# Antibody Fv variants against a cupin domain-containing protein

The target is a bacterial cupin domain-containing protein: MSEQPLIDPSQENILSLANETQFAPNGIVSRTLFRTAAARVVLFGFAEGQELSEHTSTSQALIQILSGECDFSLAGTPHRLKAGDLLYMPPGLAHAVKATQPFSMLLTLFKPEGASRDNSRPTPAPLPAEDR

The starting Fv, numbered sequentially along each chain: VH: QVQLQQSGPRLVRPSQTLSLTCAISGDSIDTQDNVWSWIRQSPSRGLEWLGRTDYVLIPTNDYAVSVKSRITVNPDTSRNQFTLQLNSVTPEDTALYYCARDQFLDDFFAIWGQGTLVTVSS VL: QSALTQPASVSGSPGQSITISCTGTSSVPKSLDYVSWYQQHPDKAPKVLLYEVNKRASGVSSRFSGSKSGNTASLTISGLQAEDQADYHCSSVDINANWVFGGGTKLTVL

This is the structural model for those sequences.
């Protein structure tokens, strides 16, 4: 139920990621730090045993493990990550996450470099005017 | 082809909750790059973005300041749809409501639902 | 009051070019790098014409072009045709990537 980003990008902001990280029993808490047209930065707290099922993204991603440990599956192969580890995921990489203990991470999503977008995205189509 | 089909009541009494549903076909609501929004249109305010839900690892929501105290957007992965709930409505909430799809880090809404005219009156 | 200002109406004759402006206000201090334009015929949902200032959506005629200068974006329709008679909306994102829309411009083809 995130309402507003924690950072107002029109001014300088200083945050303690440790202090801003939140956990819920048997849950995952996400808090958007900021979201712009170019990037989105999200702070996560995972309770032990929590998982995110395998999925992909057309965005590039950087993940910084801030505390604890997790298994990050990359193209089906699990990798144990711990505090201090950095993971880069190129566009289209299948990934999944499982908390092997309570852990927190910072996710940064940003568009791939270049003047034109990747053509893997659907071309916009006219909307049907079927029912009003 | 991705299509958005809206449903919900067209008349709501003041102080009650407006609830609309947008069903998605040809795409999955939980695709990480897809962003699902509600937008309304009235003669006095024109087009007005209300809020969105998306899946950056888990569902997250952002709401327009003007409605953030009254709005909830709820995704439903099992039915591949998302809903709008707007609490404590007044006649000023009378509008043509659209759901629309945007994609993460994009700057446009390529796919729109058909629109649902909702009247708020006694 | 819209955070993006558009003229309420514009008109032109078939074959002419017309331009619709979209100006950011102090309440939405942005570069307008992410301006998009929508065409809306009566009783229809908006249809995207342009995104990222000047990129045309799939299937959109090259008669539609976009530009920006400072805090103003512009939609130009060349070779005006009767079916271009519609409402036109600009949109952009605020500093938090929340969407804002202009008030809309009614184009009348004379």

All structures and binding effects here are computed, so experiments might tell a different story.

## Light N96Y

What does an aromatic ring do in CDR-L3? Light N96Y is predicted to leave the stability of the complex about unchanged. The asparagine only grazes target Pro5, Pro9 and Arg35, while tyrosine rests against target Gln4 and Pro5. That packing brings no clear gain, and the starting design remains the current lead.

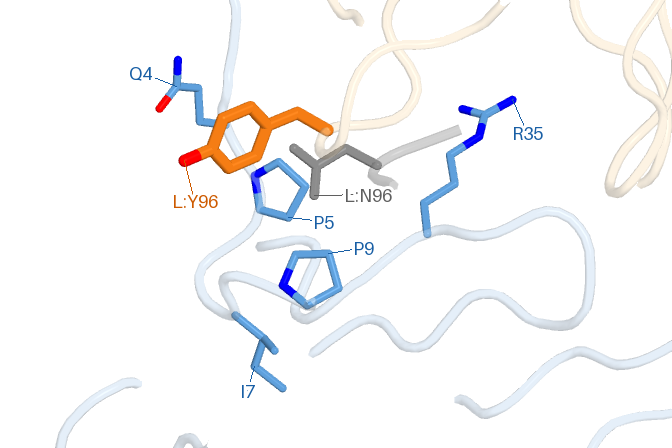
Light N96Y near target Gln4, Pro5 and Pro9, with the old side chain gray, the new one orange and target residues blue. Only one of the repeated predictions is pictured each time, with dashes for its possible hydrogen bonds; the discussion ignores those that don't recur across predictions.

## Heavy D54E

Can one extra methylene in CDR-H2 matter? Heavy D54E is predicted to stabilize the complex greatly, and this variant becomes the current lead. Both acids form salt bridges with target Arg35 and Arg40. The longer glutamate may reach the pair with better geometry, although nearby CDR-H3 contacts also rearrange.

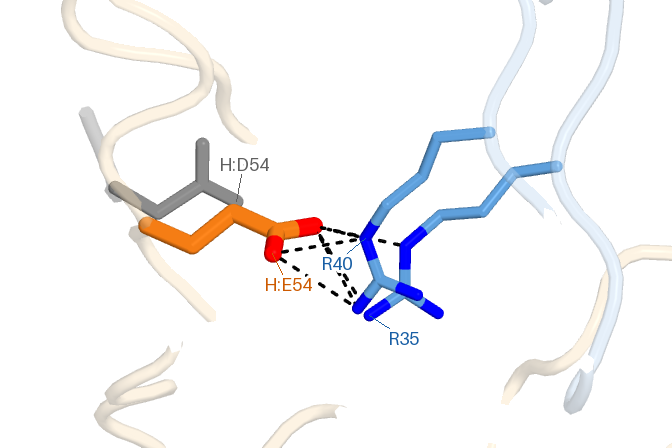
Heavy D54E with target Arg35 and Arg40.

## Heavy D107E and light Y34W

What about lengthening another acid and enlarging a ring? Heavy D107E with light Y34W leaves predicted stability about level. The CDR-H3 acid moves its salt bridge from target Lys111 to Arg40 and meets target Ala37, which either CDR-L1 ring also touches. The exchange seems an even one, and neither mutation is kept.

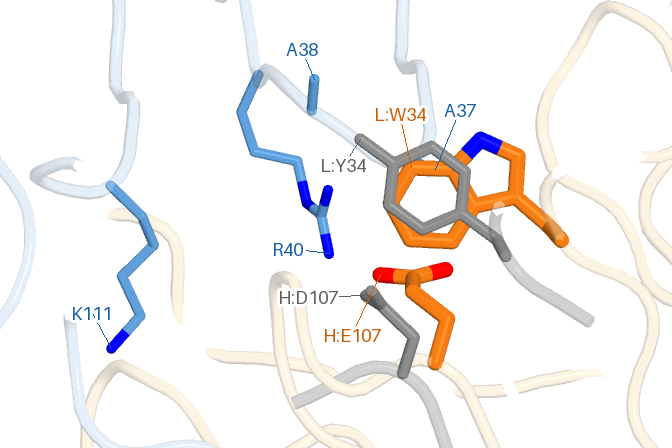
Heavy D107E and light Y34W with target Ala37, Arg40 and Lys111.

## Heavy L105F

How does phenylalanine compare with leucine in CDR-H3? Heavy L105F is predicted to be neutral and is set aside. Leucine contacts target Thr58, Lys111, Pro112 and Arg117; phenylalanine covers target Ala37 to Ala39, Phe110 and Lys111. Heavy Phe104 loses several of those same partners, so one ring may simply displace the other.

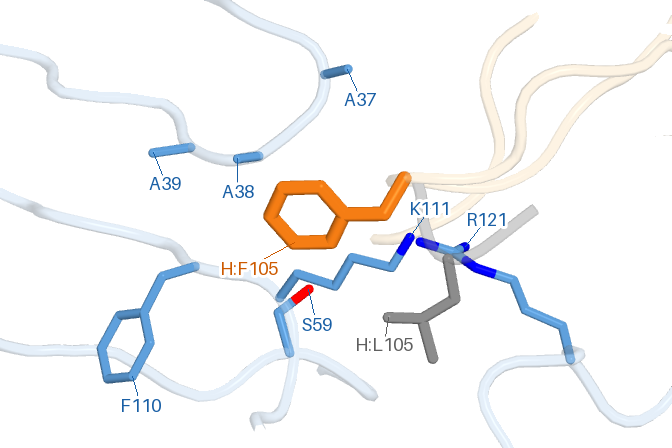
Heavy L105F near target Ala37 to Ala39 and Lys111, with the old binder overlaid on the new pose.

## Heavy N34E/I58L/N61S and light Y34F

What follows from heavy N34E/I58L/N61S with light Y34F? The combination is predicted to destabilize the complex and is dropped. Heavy position 34 trades a hydrogen bond to target Thr123 for a salt bridge with target Arg121, and heavy position 58 leaves target Ser30 for Leu52. Heavy Ser61 just brushes target Ser2, while light Phe34 keeps target Ala37. The pose shifts, and no single mutation can be blamed.

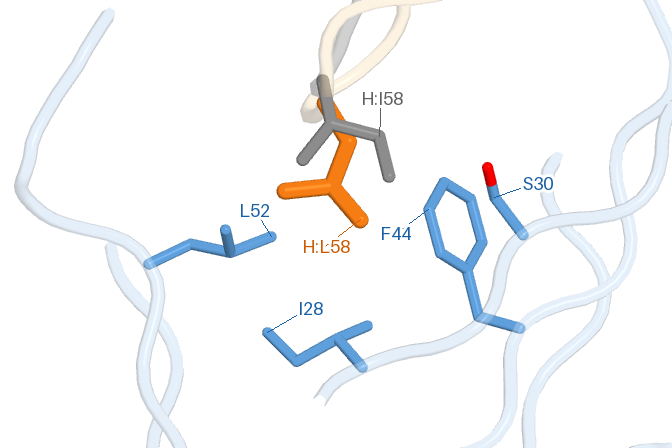
Heavy I58L among target Ile28, Ser30, Phe44 and Leu52.

## Light Y34P/N96Y

What if the CDR-L3 tyrosine comes with a proline in CDR-L1? Light Y34P/N96Y is predicted to stabilize the complex and becomes the current lead. Light Pro34 gives up target Ala37, while light Tyr96 again lies against target Gln4 and Pro5. In the altered pose, heavy Asp33 pairs with target Lys111, and heavy Glu54 and Val56 press against target Arg40. Since N96Y alone was neutral in the starting design, the gain may depend on this repositioning.

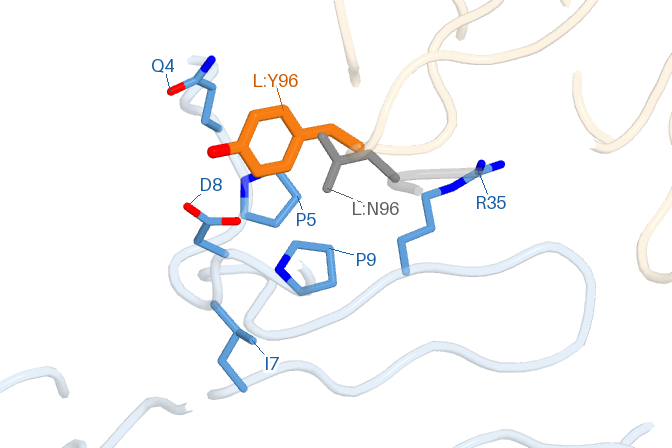
Light N96Y with target Gln4, Pro5, Pro9 and Arg35.

## Heavy L105F and light W99F

How does this pose take heavy L105F with light W99F? Predicted stability hardly moves, so the current lead stands. Heavy Phe105 spreads over more of the target but loses leucine's backbone hydrogen bonds to target Ala37 and Arg117, which may offset the packing. The binder shifts, and neither ring at light position 99 makes lasting contact with the target.

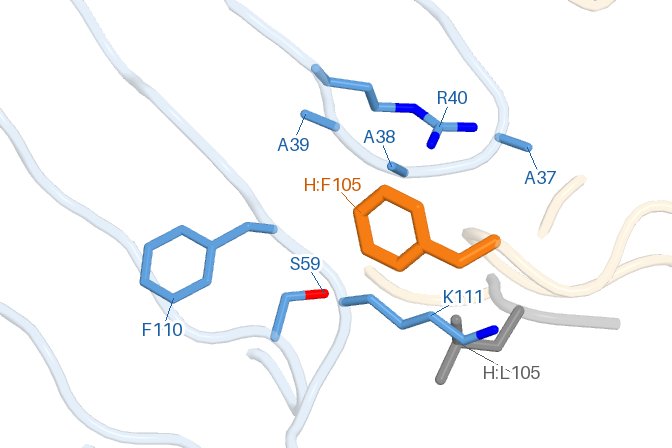
Heavy L105F beside target Ala37 to Arg40, Phe110 and Lys111.

## Heavy D107I and light P34Y/Y51I/A97L

What happens with heavy D107I and light P34Y/Y51I/A97L? Together they are predicted to stabilize the complex, and all pass into the current lead. Heavy Ile107 abandons a salt bridge with target Arg117 to touch target Ala37, as does the restored light Tyr34. Light Leu97 exchanges a backbone hydrogen bond to target Arg35 for packing against Thr36 and Ala37. Light framework position 51 moves from target Arg117 to Pro122. Enclosing the small, nonpolar target Ala37 plausibly helps, though no mutation is isolated here.

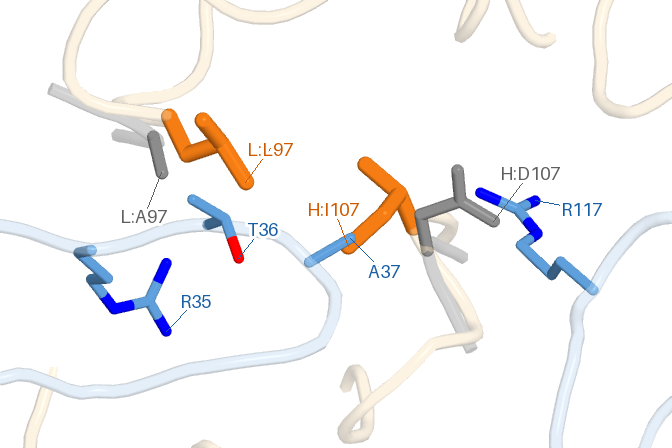
Light A97L and heavy D107I with target Arg35, Thr36, Ala37 and Arg117.

## Heavy I107Y/A110W

How do larger aromatics fare in CDR-H3? Heavy I107Y/A110W is predicted to destabilize the complex severely and is discarded. Heavy Tyr107 still meets target Ala37, while heavy position 110 leaves target Pro124 for Ser120, Arg121 and Pro122. The pose changes and light Leu97 loses target Ala37, suggesting that the bulk disturbs the fit.

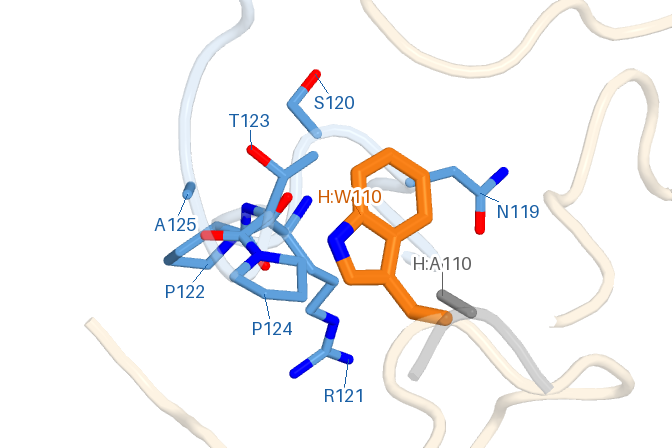
Heavy A110W along target Asn119 to Ala125.

## Heavy I58L and light I95F/Y96F/L97I

Are similar side chains interchangeable here? Heavy I58L with light I95F/Y96F/L97I is predicted to destabilize the complex strongly and is not kept. Light Phe95 adds target Pro5 and Asp8 to its Pro9 contact. Light Phe96, lacking the hydroxyl, loses the hydrogen bond to target Gln4 and moves to Arg35 and Thr36. Light Ile97 leaves target Thr36 and Ala37 for Pro5 and Arg35, and heavy Leu58 again loses target Ser30. Either loop could account for the cost.

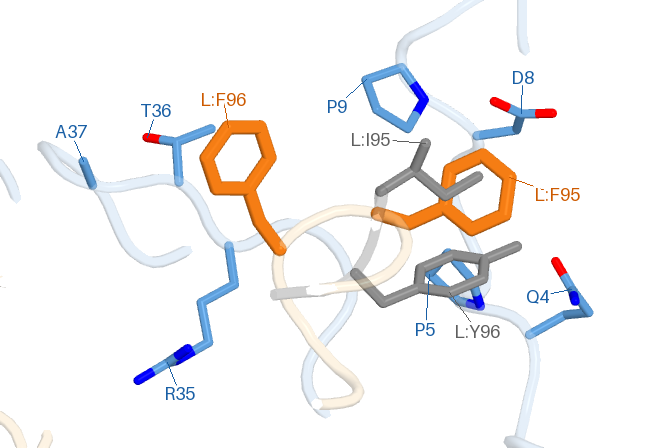
Light I95F/Y96F with target Gln4, Pro5, Pro9 and Arg35.

## Light I95L

Does moving a single methyl branch register? Light I95L is predicted neither to stabilize nor to destabilize the complex, and isoleucine stays. Isoleucine rests on target Pro9, whereas leucine, in a shifted pose, only skims target Pro9 and Ser10. This contact appears to tolerate some loosening.

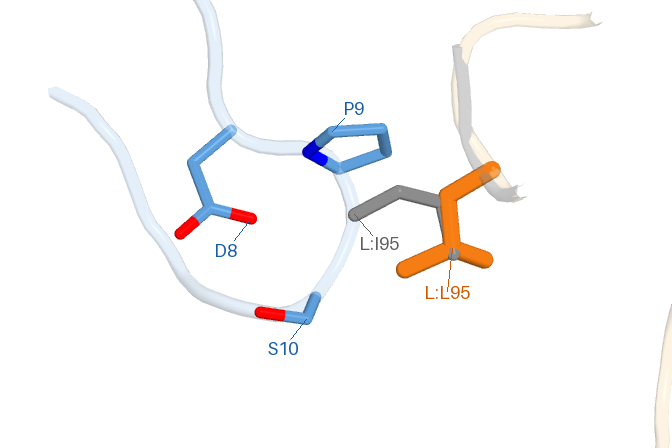
Light I95L near target Asp8, Pro9 and Ser10.

## Heavy D33W and light Y96L

What if CDR-H1 gains a ring and CDR-L3 gives one up? Heavy D33W with light Y96L is predicted to destabilize the complex greatly, leaving the current lead in place. Heavy Trp33 touches a broad patch and hydrogen-bonds to target Ser59, but forfeits aspartate's hydrogen bond to target Thr58 and salt bridge with Lys111. It may also crowd out heavy Phe104, which loses target Ala38, Ala39 and Lys111. Light Leu96 keeps target Pro9 but loses Gln4 and Pro5.

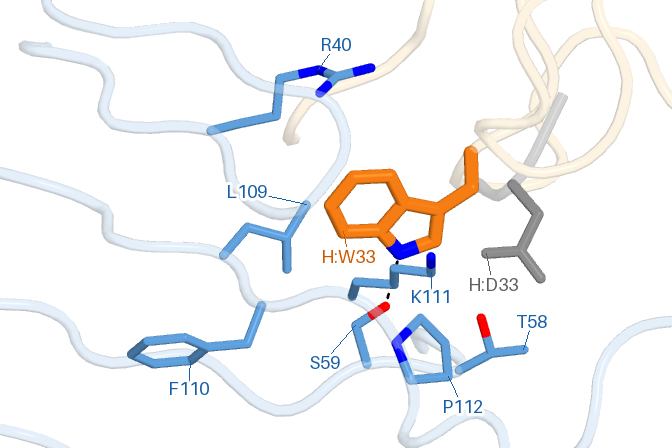
Heavy D33W with target Arg40, Thr58, Ser59 and Lys111.

## Heavy D33L/F104W

And with leucine in CDR-H1 and tryptophan in CDR-H3? A large destabilization is predicted for heavy D33L/F104W, which is dropped. Heavy Leu33 touches target Thr58, but its side chain can form neither of aspartate's polar bonds. Heavy Trp104 gains target Ala37, Leu109 and Phe110 while losing Lys111, and heavy Leu105 loses its backbone bond to target Ala37. Removing heavy Asp33 is a plausible cause shared with the previous variant, though it is never tested alone.

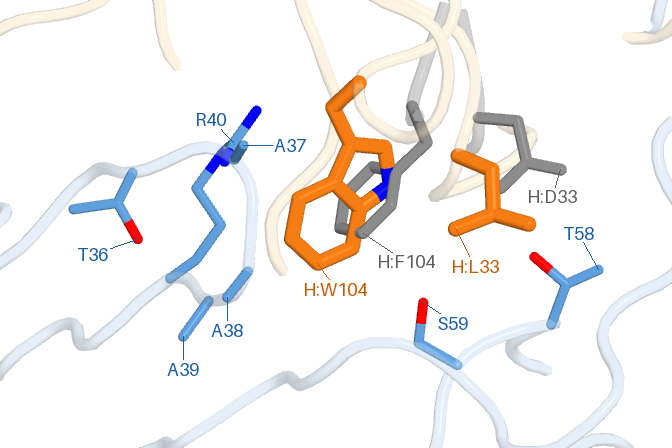
Heavy D33L/F104W with target Ala37 to Arg40 and Thr58.

## Light K55Q

What does removing a CDR-L2 charge do? Light K55Q makes little difference to predicted stability and is not adopted. Lysine has no stable partner on the target, while glutamine reaches target Pro122. The shifted pose adds CDR-H3 bonds to target Asp118 and Arg121, and the contacts do not explain why these bring no gain.

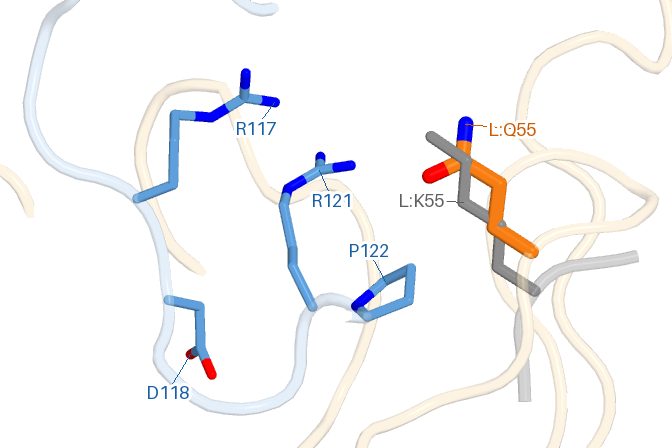
Light K55Q near target Arg117, Asp118, Arg121 and Pro122.

## Heavy V56L and light R56P

How does the complex respond to heavy V56L with light R56P? The pair is predicted to destabilize it and is left behind. Heavy Leu56 keeps valine's partners, target Arg40 and Val42, but heavy Glu54 loses its packing against that arginine as the pose moves. Light position 56 grazes target Pro122 either way. Leucine's bulk or proline's backbone constraint could be responsible.

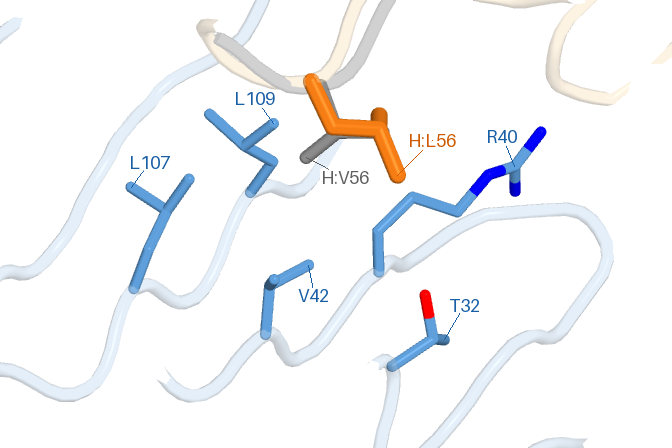
Heavy V56L with target Arg40, Val42 and Leu109.

## Heavy D33R/L57E/I58R/D106S

What comes of redistributing charge across the heavy loops? Heavy D33R/L57E/I58R/D106S is predicted to destabilize the complex sharply and is rejected. No reliable pose emerges, so only the old contacts offer clues. Heavy Leu57 and Ile58 occupy a largely nonpolar patch around target Phe44, where charges would probably be costly to bury. Heavy Arg33 might repel target Lys111, the aspartate's partner. Heavy Asp106 has only a glancing contact with target Arg117 to lose.

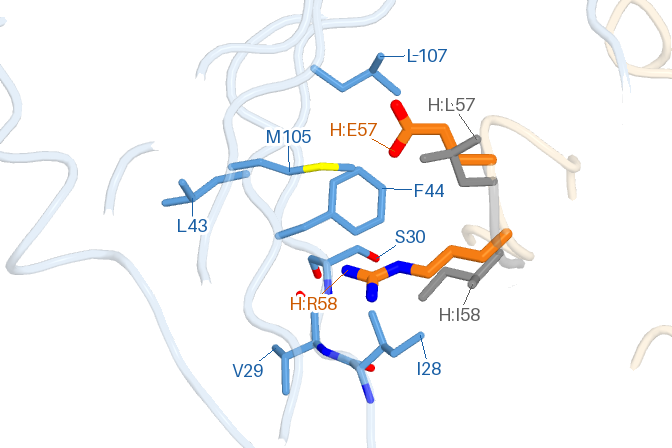
Heavy L57E/I58R overlaid on the earlier pose, near target Ile28, Ser30, Phe44 and Leu107.

## Light R56M

Does methionine differ from arginine in CDR-L2? Light R56M leaves the modelled complex about as stable as before, and the current lead holds. Arginine's faint contact with target Pro122 disappears, suggesting that this side chain contributes little.

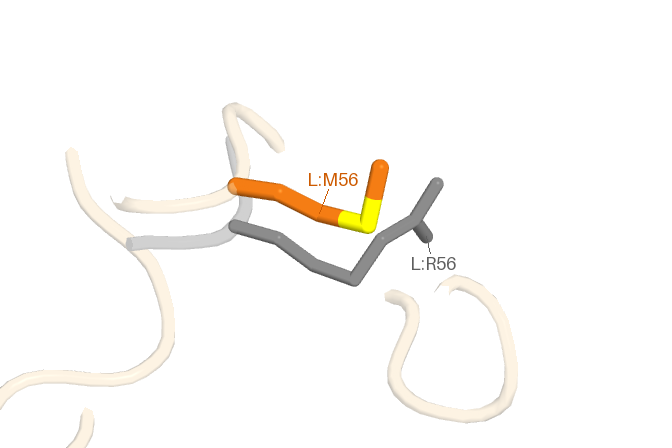
Light R56M, with no target residue close enough to draw.

## What does this target want from a binder?

The best design overall carries heavy D54E/D107I and light Y51I/N96Y/A97L: VH: QVQLQQSGPRLVRPSQTLSLTCAISGDSIDTQDNVWSWIRQSPSRGLEWLGRTEYVLIPTNDYAVSVKSRITVNPDTSRNQFTLQLNSVTPEDTALYYCARDQFLDIFFAIWGQGTLVTVSS VL: QSALTQPASVSGSPGQSITISCTGTSSVPKSLDYVSWYQQHPDKAPKVLLIEVNKRASGVSSRFSGSKSGNTASLTISGLQAEDQADYHCSSVDIYLNWVFGGGTKLTVL

Its interface is modelled with confidence, and its mutations together are predicted to stabilize the complex greatly relative to the start.

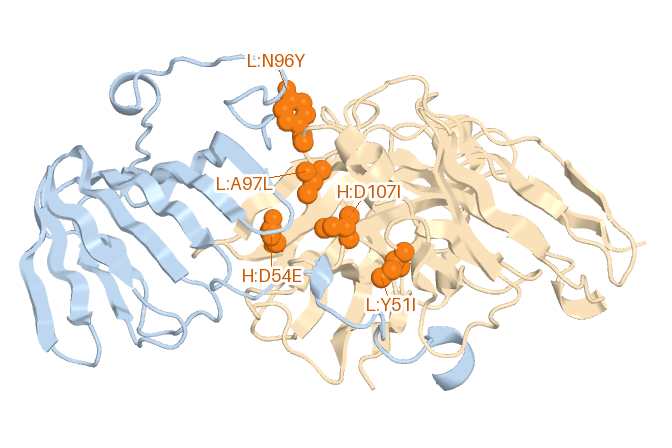
The final complex, with the target pale blue, the binder pale orange and side chains that differ from the start as orange spheres.

The predictions most clearly favor glutamate at heavy position 54, facing target Arg35 and Arg40. Combined variants also support keeping heavy Asp33 for target Thr58 and Lys111, and aliphatic heavy Val56, Leu57 and Ile58 against the surface around target Val42 and Phe44.

Around target Ala37 to Ala39, the predictions favor largely nonpolar cover from heavy Phe104, Leu105 and Ile107 and light Tyr34 and Leu97. At light position 96, tyrosine offers both a ring for target Pro5 and Pro9 and a hydrogen bond to target Gln4.

The changes to avoid, each inferred from grouped mutations, are charges at heavy positions 57 and 58, loss of heavy Asp33, paired large aromatics at heavy positions 107 and 110, and wholesale reshuffling of CDR-L3. A side chain that touches more of this target does not necessarily improve predicted binding, especially when it takes contacts from its neighbors.